# Side-chain replacements in a nanobody against an archaeal deaminase domain protein

The target is an archaeal CMP/dCMP-type deaminase domain-containing protein.

Target sequence: MMAARRPSMDEYFLELARVVGLRSTCLRRKFGAVIVKDGVVLSSGYNGAARKVKDCLEVGLCLKDAVGAPHGEGYDVCPAVHAEANAIVNAARSGVSILGGTMYLYGQDAQGRVVEGKPCTFCRRLLINSGIEKIVFKREDGSLGYYDVKEWVRDESLDHQRKIQQYTGKG

Starting nanobody, numbered sequentially along the chain: QVQLVESGGGLVQAGGSLRLSCAASGFTLPIDVMAWYRQAPGKEREWVAAISMIDGSTKYADSVKGRFTISRDNAKNTVYLQMNSLKPEDTAVYYCYVLAGVGYWGQGTQVTVSA

Backbone model:
């Protein structure tokens, strides 16, 4: 393969994801996602309350902060839909196929510093079923990171088996 | 109905300048990004420049940095591409692109740069 895609295209698509994330009304962290195939952005999404649901910016309070939930916990008390899920749903609403696509995911904190975006377990399952093959993200040090979605199929199987053993004592 | 209207293309001699514009209308979702792509005969479409309609930040392809400037008028949902020091290699159809939940493409405007 010749030099068909330069590194600057990944930086470009991550910049688009960053910009999309600026729409987020989350007081803790803003995430943006774009889904790309054949050099073109097919869809985008950012984290936020479901459509027409009052968001944290409108109420002026993050419920997870109010109840003291640590980062990575308390997902069930927050009304936000993740950027990954919204990008998939926006494509579905518009009849745009994302099969075989690459998702670019950019996270930032309230001060604009990069937050490494790792899809949560629910979003991983959506990404598996969507046919998206790869995730590209920005690390806190400014470098690019990659996830291969087919590896998540194995990880979900192992986690399922682990939970069965944990809750039933069977393997 | 969503409309993207490009204008400003034409024929120009190498070293010259052109200014493209793209007016966006009929969108029901906020426009997040406006951008320009171009496609030369027999080549793949390539990204040229983008501007955030949220914070005004810009990004350029390496091949046009320092020569092209993208700018916006948010009140009119319009983006401009000022193209200076044009080269024959810049000859292409230039497409306006809008990201608002999904992507939208204009019909394109021809730019021809003669030696």
């Amino acid at each position: 393969m010749m030099a068909a895609r330069r590194p600057s295209m990944d930086e470009y698509f991550l910049e688009l994801a960053r910009v999309v994330g600026l729409r987020s009304t989350c007081l803790r962290r803003k995430f943006g996602a774009v889904i790309v195939k054949d050099g073109v952005v097919l869809s985008s999404g950012y984290n936020g309350a479901a459509r027409k649901v009052k968001d944290c910016l409108e109420v002026g309070l993050c419920l997870k902060d109010a109840v003291g939930a640590p980062h990575g916990e308390g997902y069930d008390v927050c009304p936000a839909v993740h950027a990954e899920a919204n990008a998939i749903v926006n494509a579905a609403r518009s009849g745009v196929s994302i099969l075989g696509g690459t998702m670019y995911l950019y996270g930032q904190d309230a001060q604009g510093r990069v937050v490494e975006g790792k899809p949560c377990t629910f979003c991983r399952r959506l990404l598996i079923n969507s046919g998206i093959e790869k995730i590209v993200f920005k690390r806190e040090d400014g470098s690019l990171g990659y996830y291969d979605v087919k590896e998540w199929v194995r990880d979900e199987s192992l986690d399922h088996q682990r939970k069965i053993q944990q809750y039933t004592g069977k393997g | 109905q969503v409309q993207l209207v490009e204008s400003g293309g034409g024929l120009v001699q190498a070293g010259g300048s052109l200014r493209l514009s793209c007016a966006a209308s009929g969108f029901t979702l906020p426009i997040d990004v406006m951008a320009w792509y171009r496609q030369a005969p027999g080549k793949e479409r390539e990204w040229v420049a983008a501007i955030s309609m949220i914070d005004g930040s810009t990004k350029y392809a390496d091949s046009v940095k320092g020569r092209f400037t993208i700018s916006r008028d948010n009140a009119k949902n319009t983006v401009y591409l000022q193209m200076n020091s044009l080269k024959p290699e810049d000859t292409a159809v230039y497409y306006c692109y809008v990201l608002a939940g999904v992507g939208y493409w204009g019909q394109g405007t021809q730019v021809t740069v003669s030696a």

All structures and outcomes described here are computed predictions that no measurement has verified.

## CDR3 and CDR1 contacts

If Y97K is introduced into CDR3, the predicted result is a large loss of binding relative to the starting design, which serves as the first reference. Binder Tyr97 hydrogen-bonds to the backbone of target Val41, whereas the mutant cannot be placed reliably on the target. Exchanging an aromatic ring for a flexible, charged chain may disturb the local packing, although the cause remains uncertain.

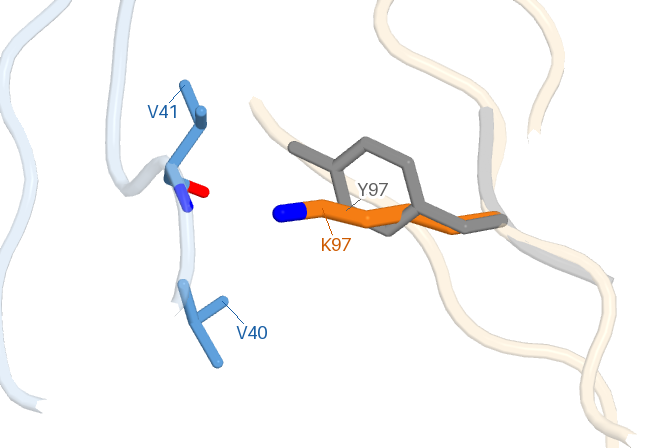
Y97K, overlaid on the reference pose near target Val40 and Val41, with the old side chain gray, the new one orange and target residues blue. Only one of the repeated predictions is pictured each time, with dashes for its possible hydrogen bonds; only those that persist from model to model count as bonds in the text.

The D32L mutant, in CDR1, is predicted to bind far less tightly than the reference. Binder Asp32 lies against target Arg23 and forms a salt bridge with it. Leucine is similar in size but uncharged, so loss of this pairing is a plausible cause, though the mutant yields no dependable binding geometry to confirm it.

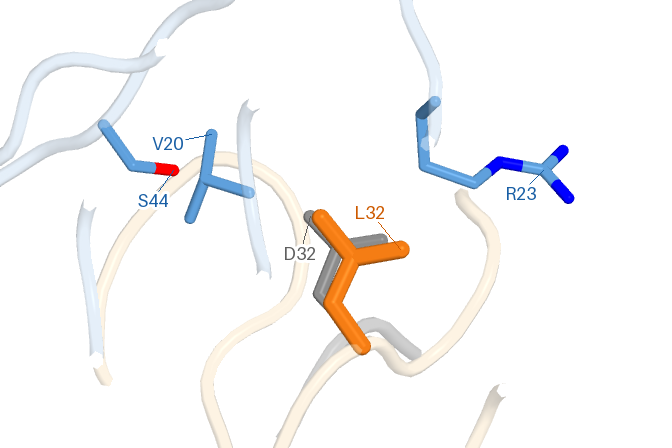
D32L with target Val20, Arg23 and Ser44.

In silico, the affinity of the CDR3 mutant L99N declines sharply relative to the reference. Binder Leu99 rests on target Val41 and Ser44, and with asparagine the arrangement of the complex becomes uncertain. A polar amide probably suits the surface around Val41 less well than a hydrocarbon does. The starting design remains the reference.

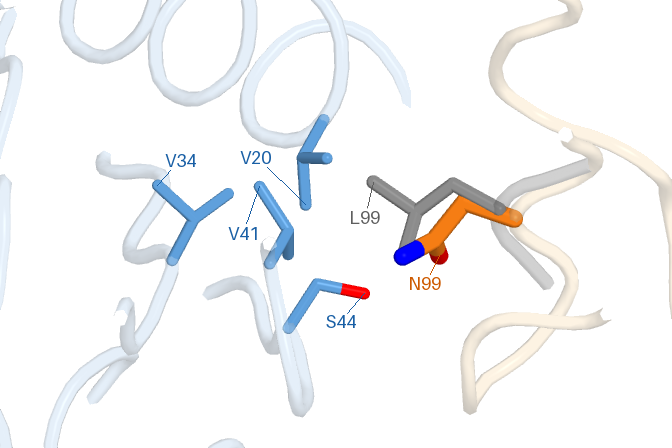
L99N, overlaid on the reference pose, with target Val20, Val34, Val41 and Ser44.

With G103S, also in CDR3, modelled binding comes out stronger than for the reference. Binder Gly103 only grazes target Val41 and Leu42, while serine hydrogen-bonds to the Val41 backbone and pairs its own main chain with that of Leu42. Engaging the backbone of this strand probably explains the gain. The bond from binder Tyr97 to Val41 disappears, which suggests that Y97K costs more than that bond alone. G103S is carried forward.

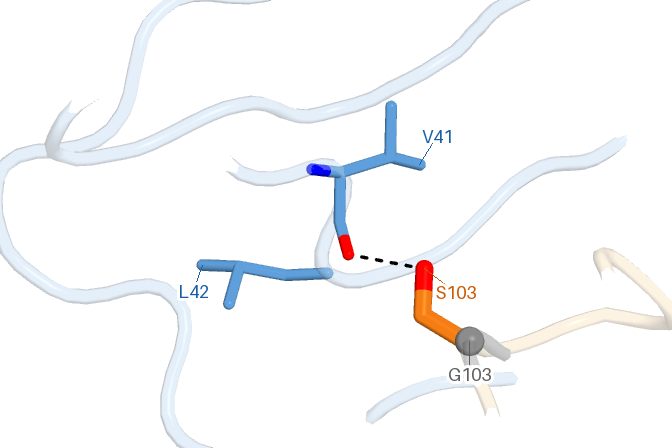
G103S with target Val41 and Leu42.

## CDR2 and the target helix

Introducing K59L into CDR2 greatly raises predicted affinity over the reference. Binder Lys59 touches target Glu15 without forming a salt bridge, and leucine keeps that contact while also reaching target Tyr12. Elsewhere, binder Tyr37 settles against Tyr12, binder Asp55 meets target Leu22, and binder Ser57 gains a hydrogen bond to target Arg18. Better nonpolar packing around Tyr12 appears to outweigh the losses, which include the hydrogen bond from binder Trp47 to that residue and CDR3 contacts with target Val41 and Val96. K59L joins the reference.

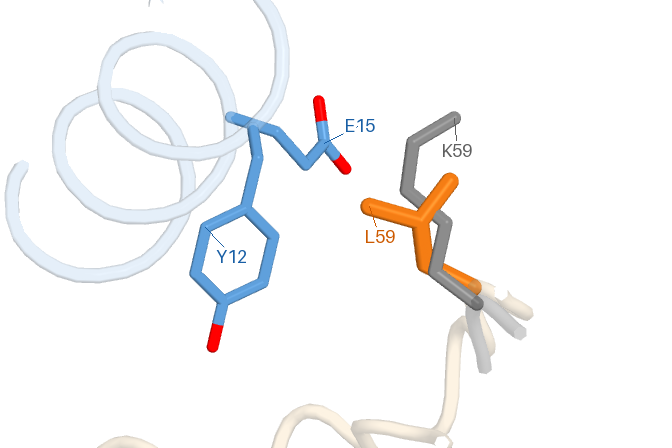
K59L with target Tyr12 and Glu15.

If D55N is introduced, binding is expected to be severely impaired relative to this new reference. Binder Asp55 sits against target Leu22, but asparagine hardly reaches it, and the hydrogen bond from binder Ser57 to target Arg18 is lost. Because the two side chains have nearly the same shape, the negative charge is the likely difference, consistent with the salt bridge between Asp55 and Arg18 in the starting model. Asp55 is retained.

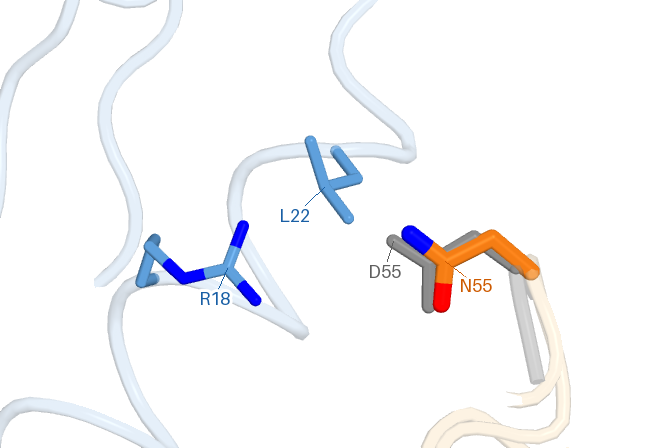
D55N with target Arg18 and Leu22.

## CDR3 and CDR2 across the strand and helices

The G101V mutant, in CDR3, is predicted to bind more tightly than the reference. Valine preserves the backbone hydrogen bonds that binder Gly101 makes to target Ser44 and adds a contact with target Asn90. Binder Trp47 gains contact with target Met9, binder Leu99 shifts from target Ser44 to Val41, and binder Val102 loosens from target Ser43. The benefit may come from the added surface and a less flexible backbone. G101V is carried forward.

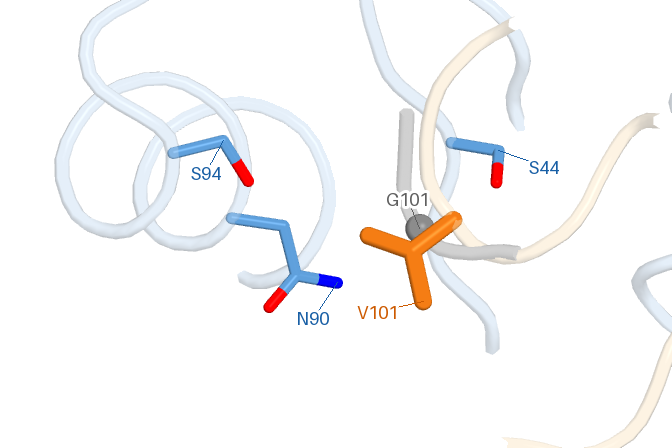
G101V with target Ser44, Asn90 and Ser94.

The computed affinity of the CDR2 mutant S57R is on par with the reference. Binder Ser57 hydrogen-bonds to target Glu15 and Arg18. Arginine instead forms a salt bridge with Glu15 and lies along Arg18, bringing like charges close together. Attraction and repulsion may roughly cancel, and serine stays.

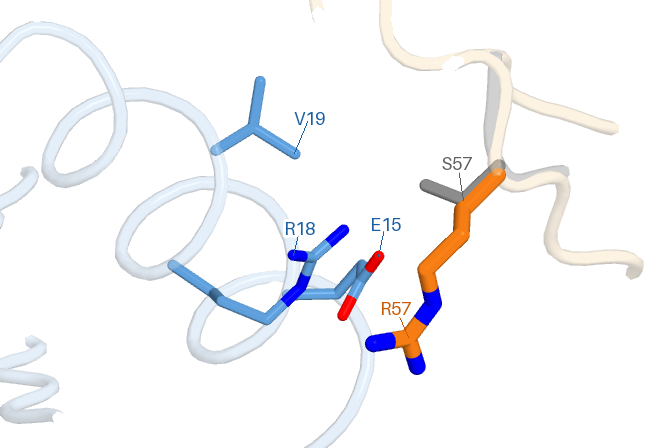
S57R with target Glu15, Arg18 and Val19.

With V102I in CDR3, predicted binding comes out about equal to the reference. Binder Val102 only skims target Leu42, Ser43, Ser94 and Val96, and the longer isoleucine makes firmer contact with Ser94. That addition seems too small to matter, and the replacement is not adopted.

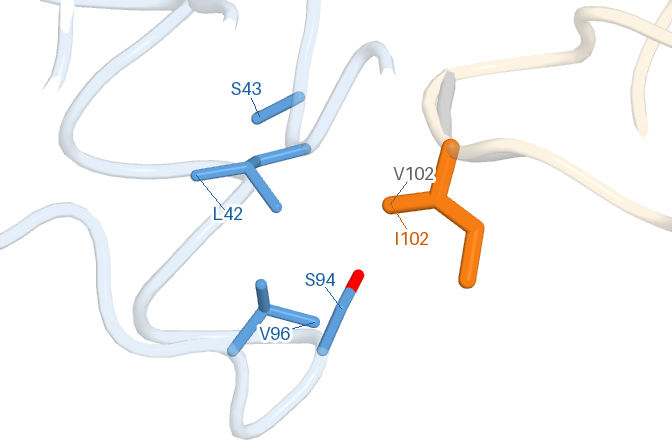
V102I with target Leu42, Ser43, Ser94 and Val96.

Introducing I54L into CDR2 keeps modelled affinity near that of the reference. Both isomers cover target Val19, Leu22 and Arg23, and in the mutant binder Leu99 also touches target Leu16. This largely nonpolar patch of helix appears to accept either branching pattern. Ile54 is kept.

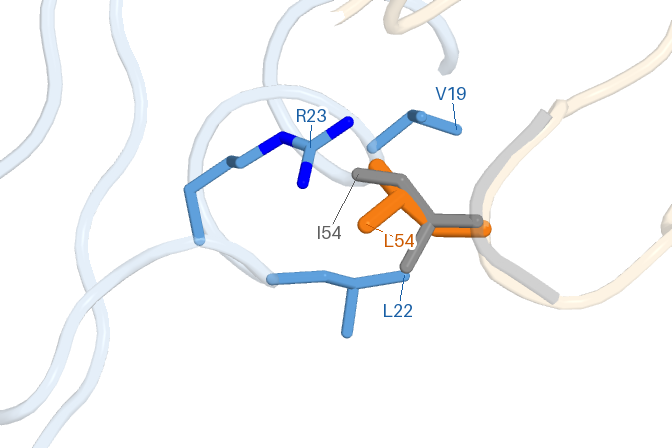
I54L with target Val19, Leu22 and Arg23.

If S103T is introduced into CDR3, the prediction is essentially no change from the reference. Threonine, like binder Ser103, hydrogen-bonds to the backbone of target Val41. The shared hydroxyl is probably the useful feature, with the extra methyl group adding little. Serine remains.

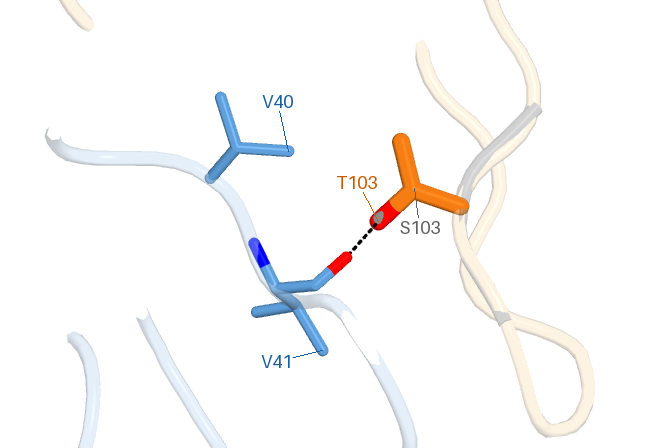
S103T with target Val40 and Val41.

## Positions facing target Arg23, Ser94 and Tyr12

The P30Y mutant, in CDR1, is expected to bind about as tightly as the reference. Tyrosine leans on target Arg23, as binder Pro30 does, and binder Leu99 picks up a contact with target Leu16. The larger ring finds no new partner, which may explain the level result, and it is not carried forward.

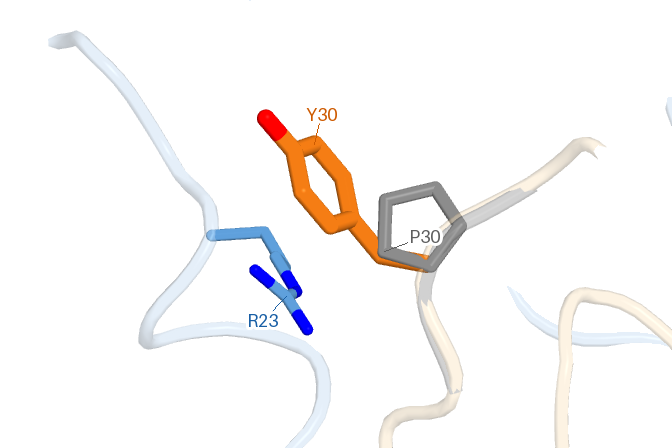
P30Y with target Arg23.

In silico, the affinity of the CDR3 mutant V102W roughly matches the reference. Where binder Val102 makes only glancing contacts, tryptophan lies against target Ser43, Asn90 and Ser94 and hydrogen-bonds to the Asn90 backbone. Binder Leu99 again reaches target Leu16. These richer contacts do not explain the unchanged outcome, and valine is retained.

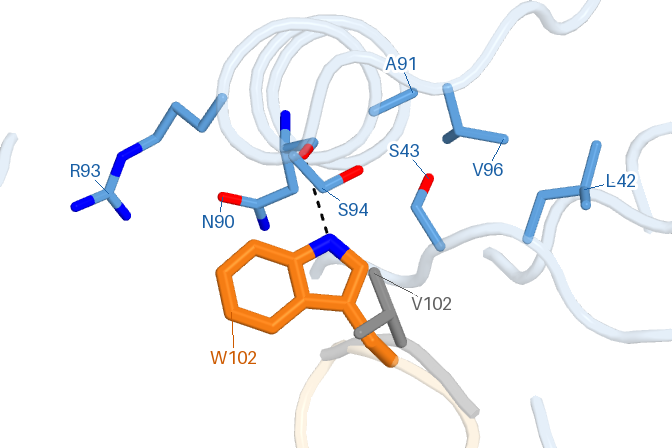
V102W with target residues including Ser43, Asn90, Arg93 and Ser94.

With A50V in CDR2, computed binding comes out close to the reference. Binder Ala50 has only marginal contact with target Tyr12, and valine closes the gap. Binder Tyr37, Trp47 and Leu59 already surround that ring, so further coverage may offer little. Alanine stays.

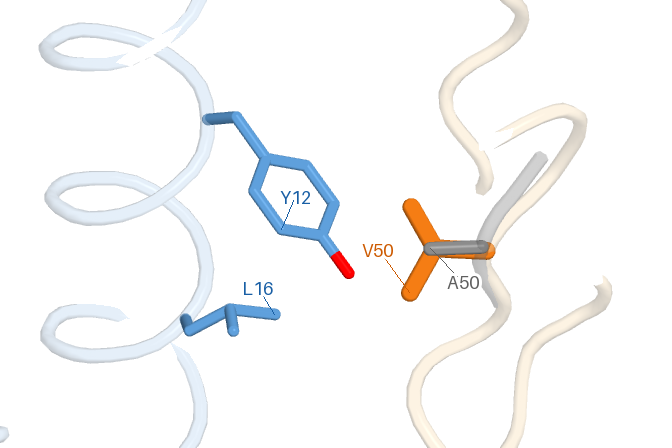
A50V with target Tyr12 and Leu16.

Introducing P30V into CDR1 leaves predicted affinity at about the reference level. Valine keeps the contact of binder Pro30 with target Arg23. Binder Asp32 gains a contact with target Val20, while the backbone of binder Ile31 loses its hydrogen bond to Arg23. These changes may offset each other, and the replacement is not adopted.

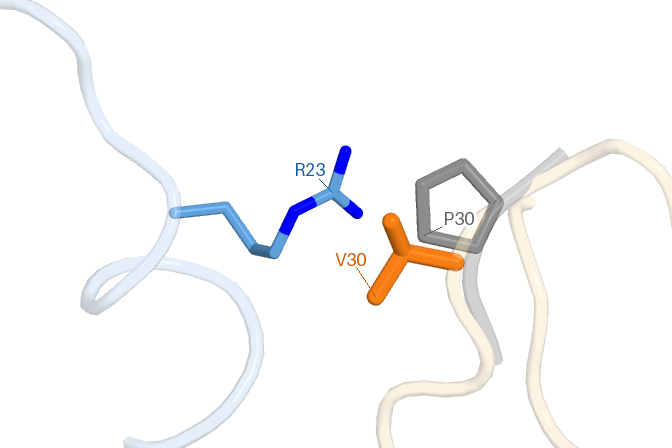
P30V with target Arg23.

## The interface as a whole

The best design combines G103S, K59L and G101V. It is predicted to bind far more strongly than the starting nanobody, and its interface is modelled with confidence.

Final sequence: QVQLVESGGGLVQAGGSLRLSCAASGFTLPIDVMAWYRQAPGKEREWVAAISMIDGSTLYADSVKGRFTISRDNAKNTVYLQMNSLKPEDTAVYYCYVLAVVSYWGQGTQVTVSA

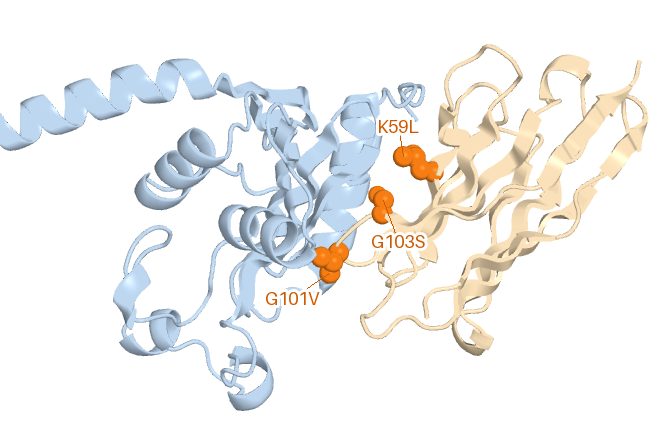
The final complex, with the target pale blue, the binder pale orange and the side chains introduced by K59L, G101V and G103S as orange spheres.

Along the target helix, the predictions favor nonpolar coverage flanked by acidic side chains. Binder Tyr37, Trp47 and Leu59 enclose target Tyr12, with leucine much preferred to lysine at position 59. Binder Val33 and either isoleucine or leucine at position 54 cover target Val19. Binder Asp32 and Asp55 pair with target Arg23 and Arg18, respectively, and binder Asp62, which is not varied, pairs with Arg6 in a nearby target loop.

Along the target strand from Val41 to Ser44, the predictions favor hydrogen bonds to the backbone, supported by compact hydrophobic groups. In the binder, this means a small hydroxyl side chain at position 103, valine rather than glycine at 101, and leucine at 99.

The replacements they disfavor are those that neutralize binder Asp32 or Asp55, put lysine in place of Tyr97, or put a polar amide in place of Leu99. Larger side chains at binder positions 30, 50, 57 and 102 are tolerated but bring no predicted gain in affinity, even when they add contacts.